Engineer: The target is a Knr4/Smi1-like domain-containing protein from Planotetraspora, possibly just one domain of it: MDVDSVIKQLHDVVRVLLTDFEIRYGYPPDTNALVPADGDEELRALSQQLGAPLPADISAFFGAVEEASLPDLWNGYFIGPPSWIAELHRSREPRFIRHGTTTHEVMIIASCGGGVLYAVPLPDGRPILALPNSAIQNGVYDADVAGFGPVAANLDEFMRTLITAALAEDSIDPFDPYQHHLGDPKVATPLVSDGDRPRN

The starting minibinder is: GKDYFKNEEEYEKEMKILEELEEVLEELAKKYPDFYVNFEGLRRMLERIKRIKNAERFRKRVKKFKFEFEQLIKEIKKNEKKKKR

The two are predicted to dock like this:
Amino acid sequence: MDVDSVIKQLHDVVRVLLTDFEIRYGYPPDTNALVPADGDEELRALSQQLGAPLPADISAFFGAVEEASLPDLWNGYFIGPPSWIAELHRSREPRFIRHGTTTHEVMIIASCGGGVLYAVPLPDGRPILALPNSAIQNGVYDADVAGFGPVAANLDEFMRTLITAALAEDSIDPFDPYQHHLGDPKVATPLVSDGDRPRN
Amino acid sequence: GKDYFKNEEEYEKEMKILEELEEVLEELAKKYPDFYVNFEGLRRMLERIKRIKNAERFRKRVKKFKFEFEQLIKEIKKNEKKKKR
């Protein structure tokens, strides 16, 4: 994973997202930012909690970016920080997914507005799994739900797919488990109408 | 035009409906604690929708919210059937 390239492109996402935001939506944006990592203390703590090294691409990304907080990207996308990942893994779950007869340990790495979680199976850290709304009982997510499944082969593909979709002219959340329903319009309608009205 | 609320009263009426939905979500989260994380996600979605002043974007986001809420209710009912068996 070329982390510097991903970070540069995520900065482009923030820039494009914020361009004329208030004109397009009618309200000021929230804080959308990449928080640079400040040392490795949180990553070491997360690895110690797991009792194992972090997956290599997880360590590489969060070693450079503590958090990507994008509350205004579609319904909001929140990636990290490692302290939040550790808290969910420790106390709030899910810590495991159950799909049919199979149970797997996972680590939640991101969330979006509406309650979809994104996880990696441990120890490999791949693929990236979407966890749409479902029951969580005693730390176990019930994966027998529509829309559950792999959405990217690894973190690099996850980030580049997100970035590509965020920068596209028709900007739609590429991982939305309900993608047959409308997202935000790709071409923003101005708050003030242009001078040309269609005949129809 | 078509993309904007007609007046402040229309906007405030829609806000009242969303505020009532927020209360319903809070009550459902208490009733179905296995789905607490999911209801918190929907509540955050409503908080963002309430900020939208562009009527077209507002209505599209409300439509998406209602669909996701309905899907969550279906999963809750499915889970309730599993528990009763």

Analyst: Everything said here about structures and binding is computed rather than measured.

Engineer: True or false: with p.Gly41Phe and p.Arg48Tyr, the binder is predicted to bind less well than the starting design, our first template.

Analyst: True, it is predicted to bind less well, and it has no reliable modelled position. In the template, the binder's Gly41 makes a backbone hydrogen bond with target Gly114, and its Arg48 hydrogen-bonds to the backbone of target Pro71. A phenyl ring may not fit where glycine approaches so closely, but either mutation could be responsible.

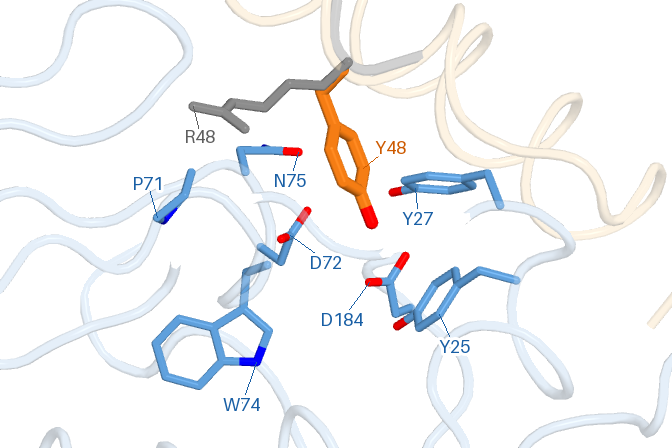
Close-up of p.Arg48Tyr laid onto the template's pose, with the old side chain gray, the new one orange and target residues, including Pro71 and Asp72, blue. The close-ups each come from a single predicted structure, whose polar contacts are dashed; the discussion ignores those that don't recur across predictions.

Engineer: Does the design with p.Phe35Val, p.Tyr36Phe, p.Lys64Arg and p.Asn79Phe bind more tightly than the template?

Analyst: No, less tightly, by prediction, and its placement is uncertain. The binder's Phe35 normally rests on target Ser134 and Ala135, and its Lys64 forms a salt bridge with target Asp176. Binder positions 36 and 79 have little or no contact. Arginine keeps the charge, so the smaller valine is a plausible suspect.

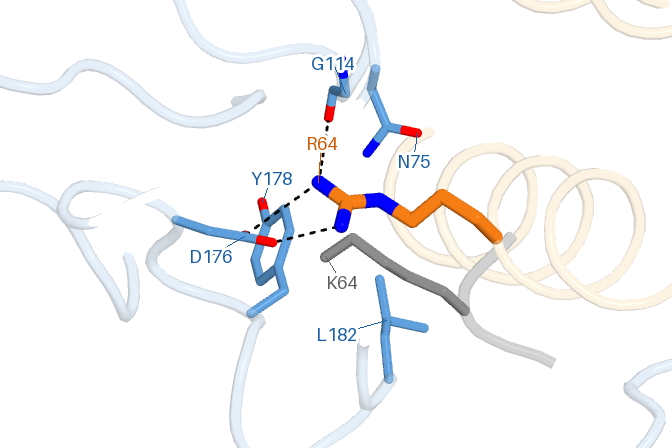
Close-up of p.Lys64Arg with target Asn75, Asp176 and Tyr178.

Engineer: Is the design with p.Asp34Trp, p.Glu56Ile and p.Glu75Leu better, worse or the same for binding?

Analyst: Far worse, as computed, with no trustworthy pose. In the template, binder Asp34 hydrogen-bonds to target Ile136 and Gln137, binder Glu75 lies against target Val145, and binder Glu56 makes no lasting contact. Hydrophobic replacements may suit this partly polar edge poorly.

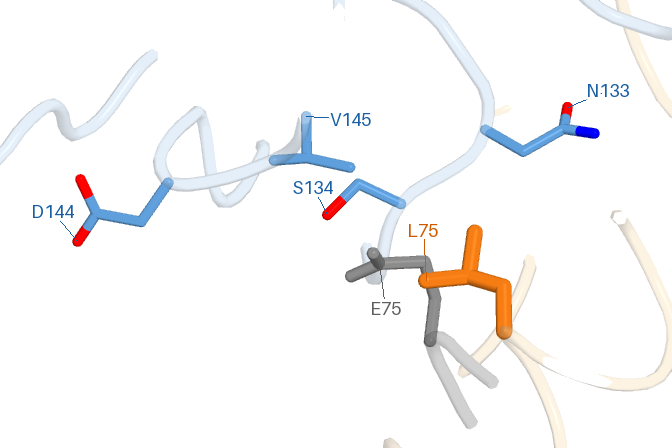
Close-up of p.Glu75Leu laid onto the template's pose, with target Asn133 and Val145.

Engineer: True or false: p.Asp34Met, p.Phe35Met, p.Arg48Glu and p.Asn79Glu together weaken predicted binding.

Analyst: True, by a wide margin, and the binder cannot be placed with confidence. The mutations remove the ring that covers target Ser134 and Ala135 and the aspartate beside target Gln137. They also put a negative charge at binder position 48, near target Asp72, where repulsion seems likely.

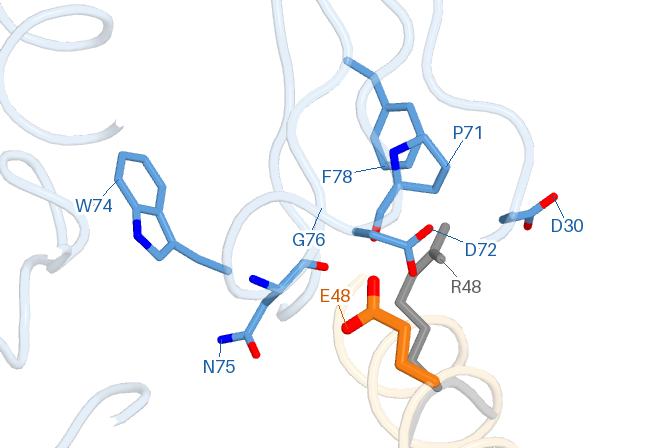
Close-up of p.Arg48Glu laid onto the template's pose, with target Asp30, Pro71 and Asp72.

Engineer: Do p.Asp3Ala, p.Tyr4Lys, p.Phe35Tyr and p.Tyr36Asp give tighter binding?

Analyst: No, the prediction is weaker, again without a dependable pose. Of these binder residues, only Phe35 steadily touches the target in the template. Even an added hydroxyl may be unwelcome against target Ser134 and Ala135, though the other mutations could instead disturb the binder's own fold.

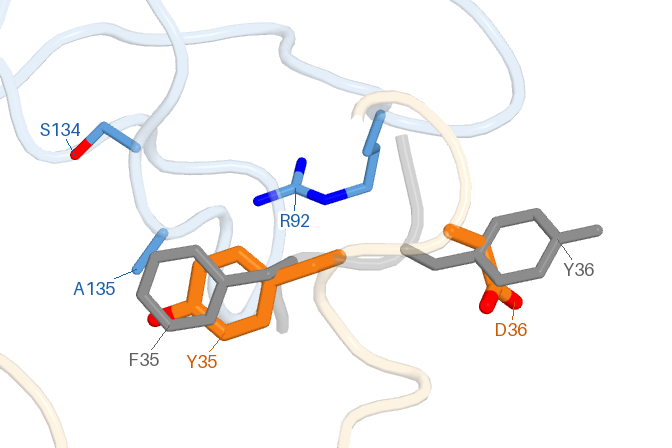
Close-up of p.Phe35Tyr and p.Tyr36Asp with target Arg92, Ser134 and Ala135.

Engineer: How does the design with p.Arg48Trp, p.Arg51Leu and p.Arg61Asn compare: better, worse or the same?

Analyst: Far worse in the prediction, with its position unresolved. In the template, binder Arg51 pairs with target Asp30, binder Arg61 pairs with target Asp184, and binder Arg48 bonds to the backbone of target Pro71. Stripping so much positive charge from an acidic neighbourhood may be the cost.

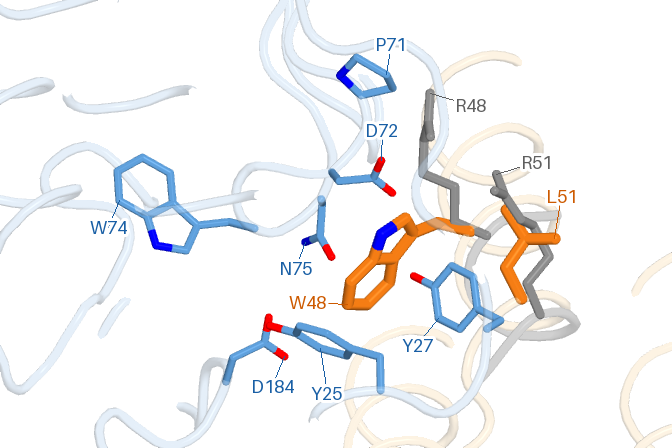
Close-up of p.Arg48Trp and p.Arg51Leu laid onto the template's pose, with target Tyr27, Pro71 and Asp72.

Engineer: True or false: with p.Asp34Glu, p.Arg61Phe and p.Glu75Asn, the binder is no longer expected to bind as well.

Analyst: False; it is expected to bind better, and this becomes the template. Binder Glu34 keeps the backbone bond to target Ile136 and leans on target Ala135. Binder Phe61 gives up the salt bridge to target Asp184 and packs against target Tyr25, while binder Asn75 hydrogen-bonds to target Asn133. The binder shifts too: its Arg48 gains a bond to target Tyr27, and its Arg57 loses one to target Tyr25. Aromatic packing and a neutral amide may both help, but neither is isolated.

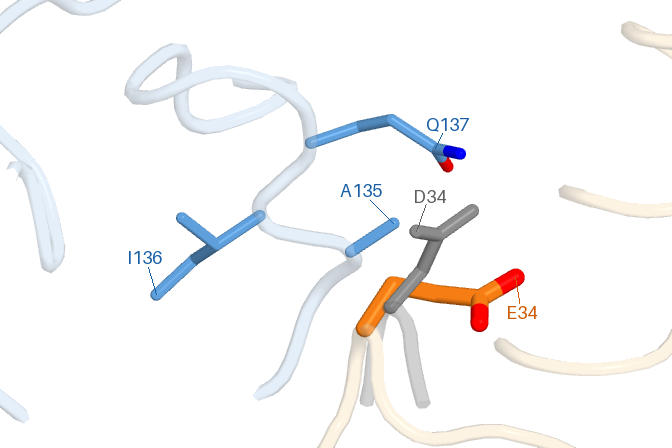
Close-up of p.Asp34Glu with target Ala135, Ile136 and Gln137.

Engineer: Does the design with p.Phe35Leu, p.Asn54Leu and p.Arg57Leu bind more tightly than this template?

Analyst: No, far less tightly, as modelled. Binder Leu35 leaves target Ser134 and Ala135 and only grazes Ile136. Binder Leu54 loses the backbone bond to target Tyr25, although Leu57 still packs on that ring. The pose moves, and binder Glu34 loses its hold on target Ala135 and Ile136. Both binder loops seem to loosen.

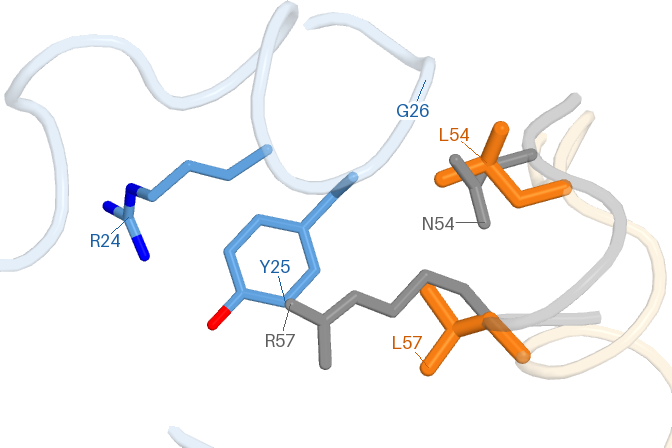
Close-up of p.Asn54Leu and p.Arg57Leu with target Arg24, Tyr25 and Gly26.

Engineer: With p.Arg44Phe and p.Arg57Ile, is binding better, worse or the same?

Analyst: Far better, by prediction, so this is the new template. Binder Arg44 only brushes target Cys112 and Gly113, whereas Phe44 settles against target Pro71 and Phe78, apparently filling an underused hydrophobic patch. Binder Ile57 keeps the packing on target Tyr25 and removes a positive charge beside target Arg24. Both make chemical sense, and their shares cannot be separated.

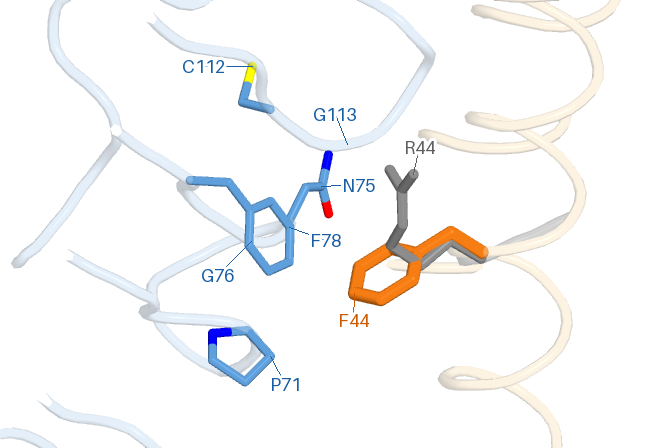
Close-up of p.Arg44Phe with target Pro71, Phe78, Cys112 and Gly113.

Engineer: True or false: p.Lys2Asp, p.Arg48Val, p.Glu56Tyr and p.Lys83Tyr leave predicted binding below the template's.

Analyst: True, far below. In the template, binder Arg48 forms a salt bridge with target Asp72 and hydrogen-bonds to target Tyr27 and the Trp74 backbone. Valine can do none of that and scarcely reaches Tyr27. The binder's new tyrosines only skim the target, and its Asp2 makes no steady contact, so losing the arginine is the likeliest cause.

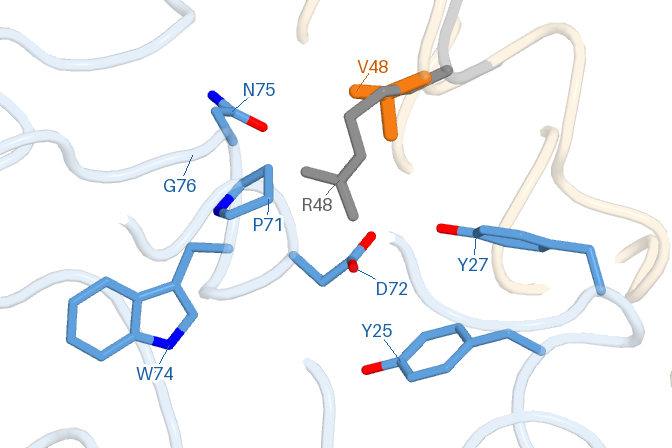
Close-up of p.Arg48Val with target Tyr27, Asp72 and Trp74.

Engineer: Do p.Glu34Arg, p.Arg59Asn, p.Phe67Leu and p.Asn79Gln make the binder hold more tightly?

Analyst: No, far less tightly, as computed. Binder Leu67 loses the packing that phenylalanine has on target Tyr178 and His181, and binder position 59 stays out of contact. Yet binder Arg34 keeps its predecessor's contacts and adds a bond to target Gln137, while binder Gln79 gains bonds to target Ser134 and Asp142. The contacts do not readily explain so large a drop.

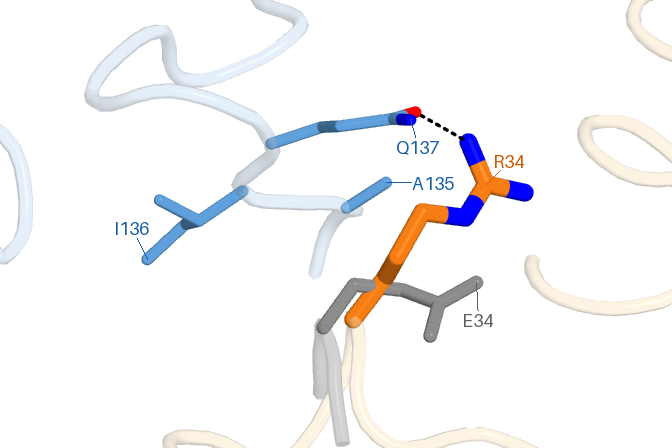
Close-up of p.Glu34Arg with target Ala135, Ile136 and Gln137.

Engineer: Is the design with p.Glu34Met, p.Asn38Tyr, p.Arg48Leu and p.Phe61Tyr better, worse or the same?

Analyst: Far worse in predicted binding, and no credible pose emerges. In the template, binder Asn38 hydrogen-bonds to target Asn133 and the Ser134 backbone, where tyrosine may be too bulky. Leucine cannot reproduce the polar bonds of binder Arg48. The mutations also alter residues lying on target Ala135 and Trp74, so no single cause stands out.

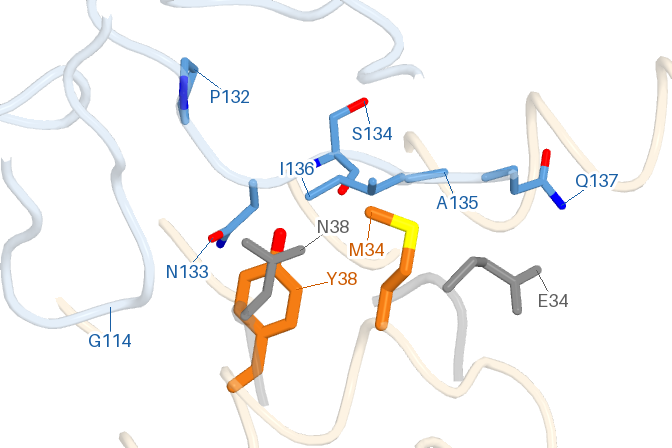
Close-up of p.Asn38Tyr and p.Glu34Met laid onto the template's pose, with target Asn133, Ser134 and Gln137.

Engineer: True or false: with p.Phe35Ala and p.Arg48Glu, the binder is expected to bind less well.

Analyst: True, it is expected to bind far less well, with no settled placement. Alanine is probably too small to cover target Ser134 and Ala135, and glutamate would turn the attraction to target Asp72 into repulsion. Every design so far that alters either binder position fares worse, though always alongside other mutations.

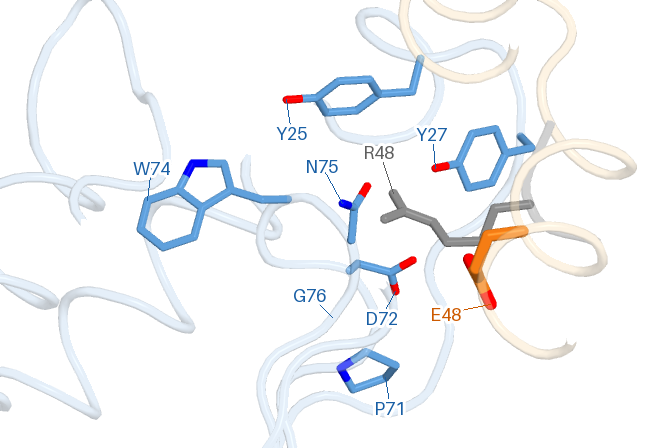
Close-up of p.Arg48Glu with target Tyr27, Asp72 and Trp74.

Engineer: Does the design with p.Arg51Lys, p.Phe67Leu, p.Glu68His and p.Asn79Phe bind more tightly?

Analyst: Yes, it is predicted to bind more tightly, and it becomes the template. Binder His68 hydrogen-bonds to target Asp176, where glutamate places like charges together. Binder Phe79 packs on target Ala135 and Gln137, which asparagine hardly reaches. Binder Lys51 stays on target Tyr27, and here Leu67 does touch target Tyr178, although binder Asn54 loses its backbone bond to target Tyr25. Relieved repulsion and added packing plausibly drive the gain. Both p.Phe67Leu and p.Asn79Phe also appear in losing designs, so a group's result is no verdict on each member.

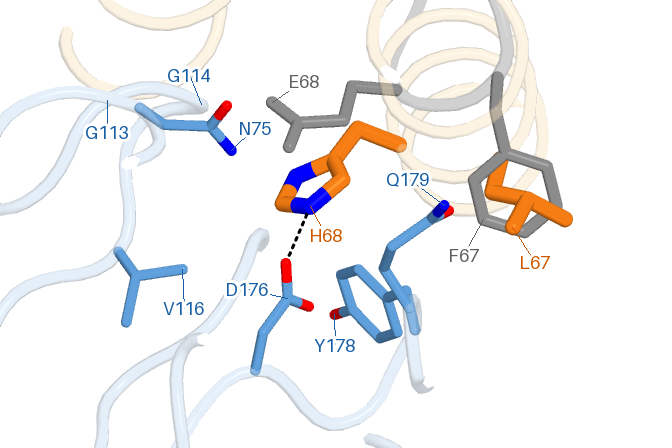
Close-up of p.Glu68His and p.Phe67Leu with target Asp176 and Tyr178.

Engineer: And with p.Lys51Ala and p.Lys82Arg, is binding better, worse or the same?

Analyst: Worse, by prediction, so the template stays. Binder Ala51 still touches target Tyr27, and binder Arg82 keeps the salt bridge to target Asp142 while adding one to Asp144. The contacts leave the loss unexplained, though alanine may cover the tyrosine less fully.

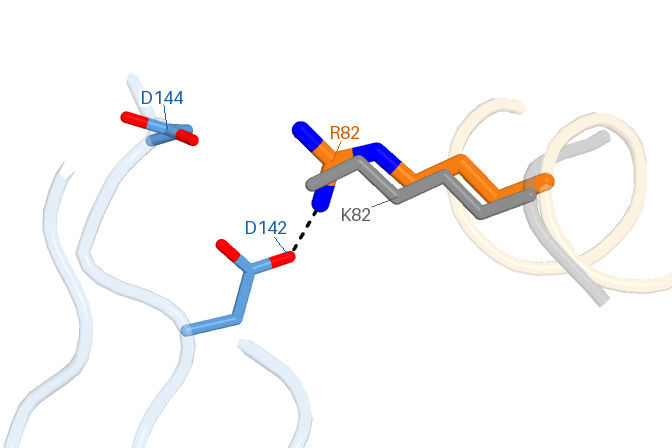
Close-up of p.Lys82Arg with target Asp142 and Asp144.

Engineer: Which design is best overall?

Analyst: The current template, which has a confidently modelled interface and far better predicted binding than the start. It carries p.Asp34Glu, p.Arg44Phe, p.Arg51Lys, p.Arg57Ile, p.Arg61Phe, p.Phe67Leu, p.Glu68His, p.Glu75Asn and p.Asn79Phe: GKDYFKNEEEYEKEMKILEELEEVLEELAKKYPEFYVNFEGLRFMLERIKKIKNAEIFRKFVKKFKLHFEQLIKNIKKFEKKKKR

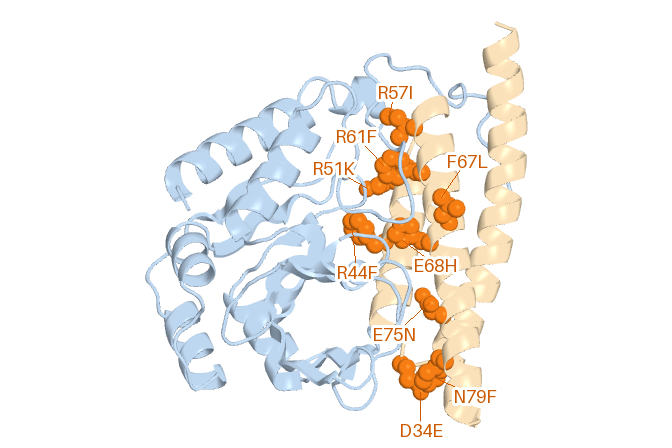
The whole final complex, with the target pale blue, the binder pale orange and side chains that differ from the start as orange spheres.

Engineer: What does this target want from a binder?

Analyst: The predictions favor hydrophobic side chains on its exposed rings and loops. That means binder Phe44 on target Pro71 and Phe78, binder Ile57 and Phe61 on target Tyr25, and binder Phe35 and Phe79 around target Ala135.

They also favor well-matched polar partners: binder Arg48 at target Asp72, binder Asn38 and Asn75 at target Asn133, and binder His68 at target Asp176. Binder Gly41 and an acidic residue at position 34 accompany the backbone bonds to target Gly114 and Ile136.

They argue against replacing binder Phe35 or Arg48, adding bulk at positions 38 or 41, and setting like charges beside target Arg24, Asp72 or Asp176. Extra hydrogen bonds or salt bridges do not guarantee better predicted binding, and since every design combines mutations, each single-position preference remains an inference.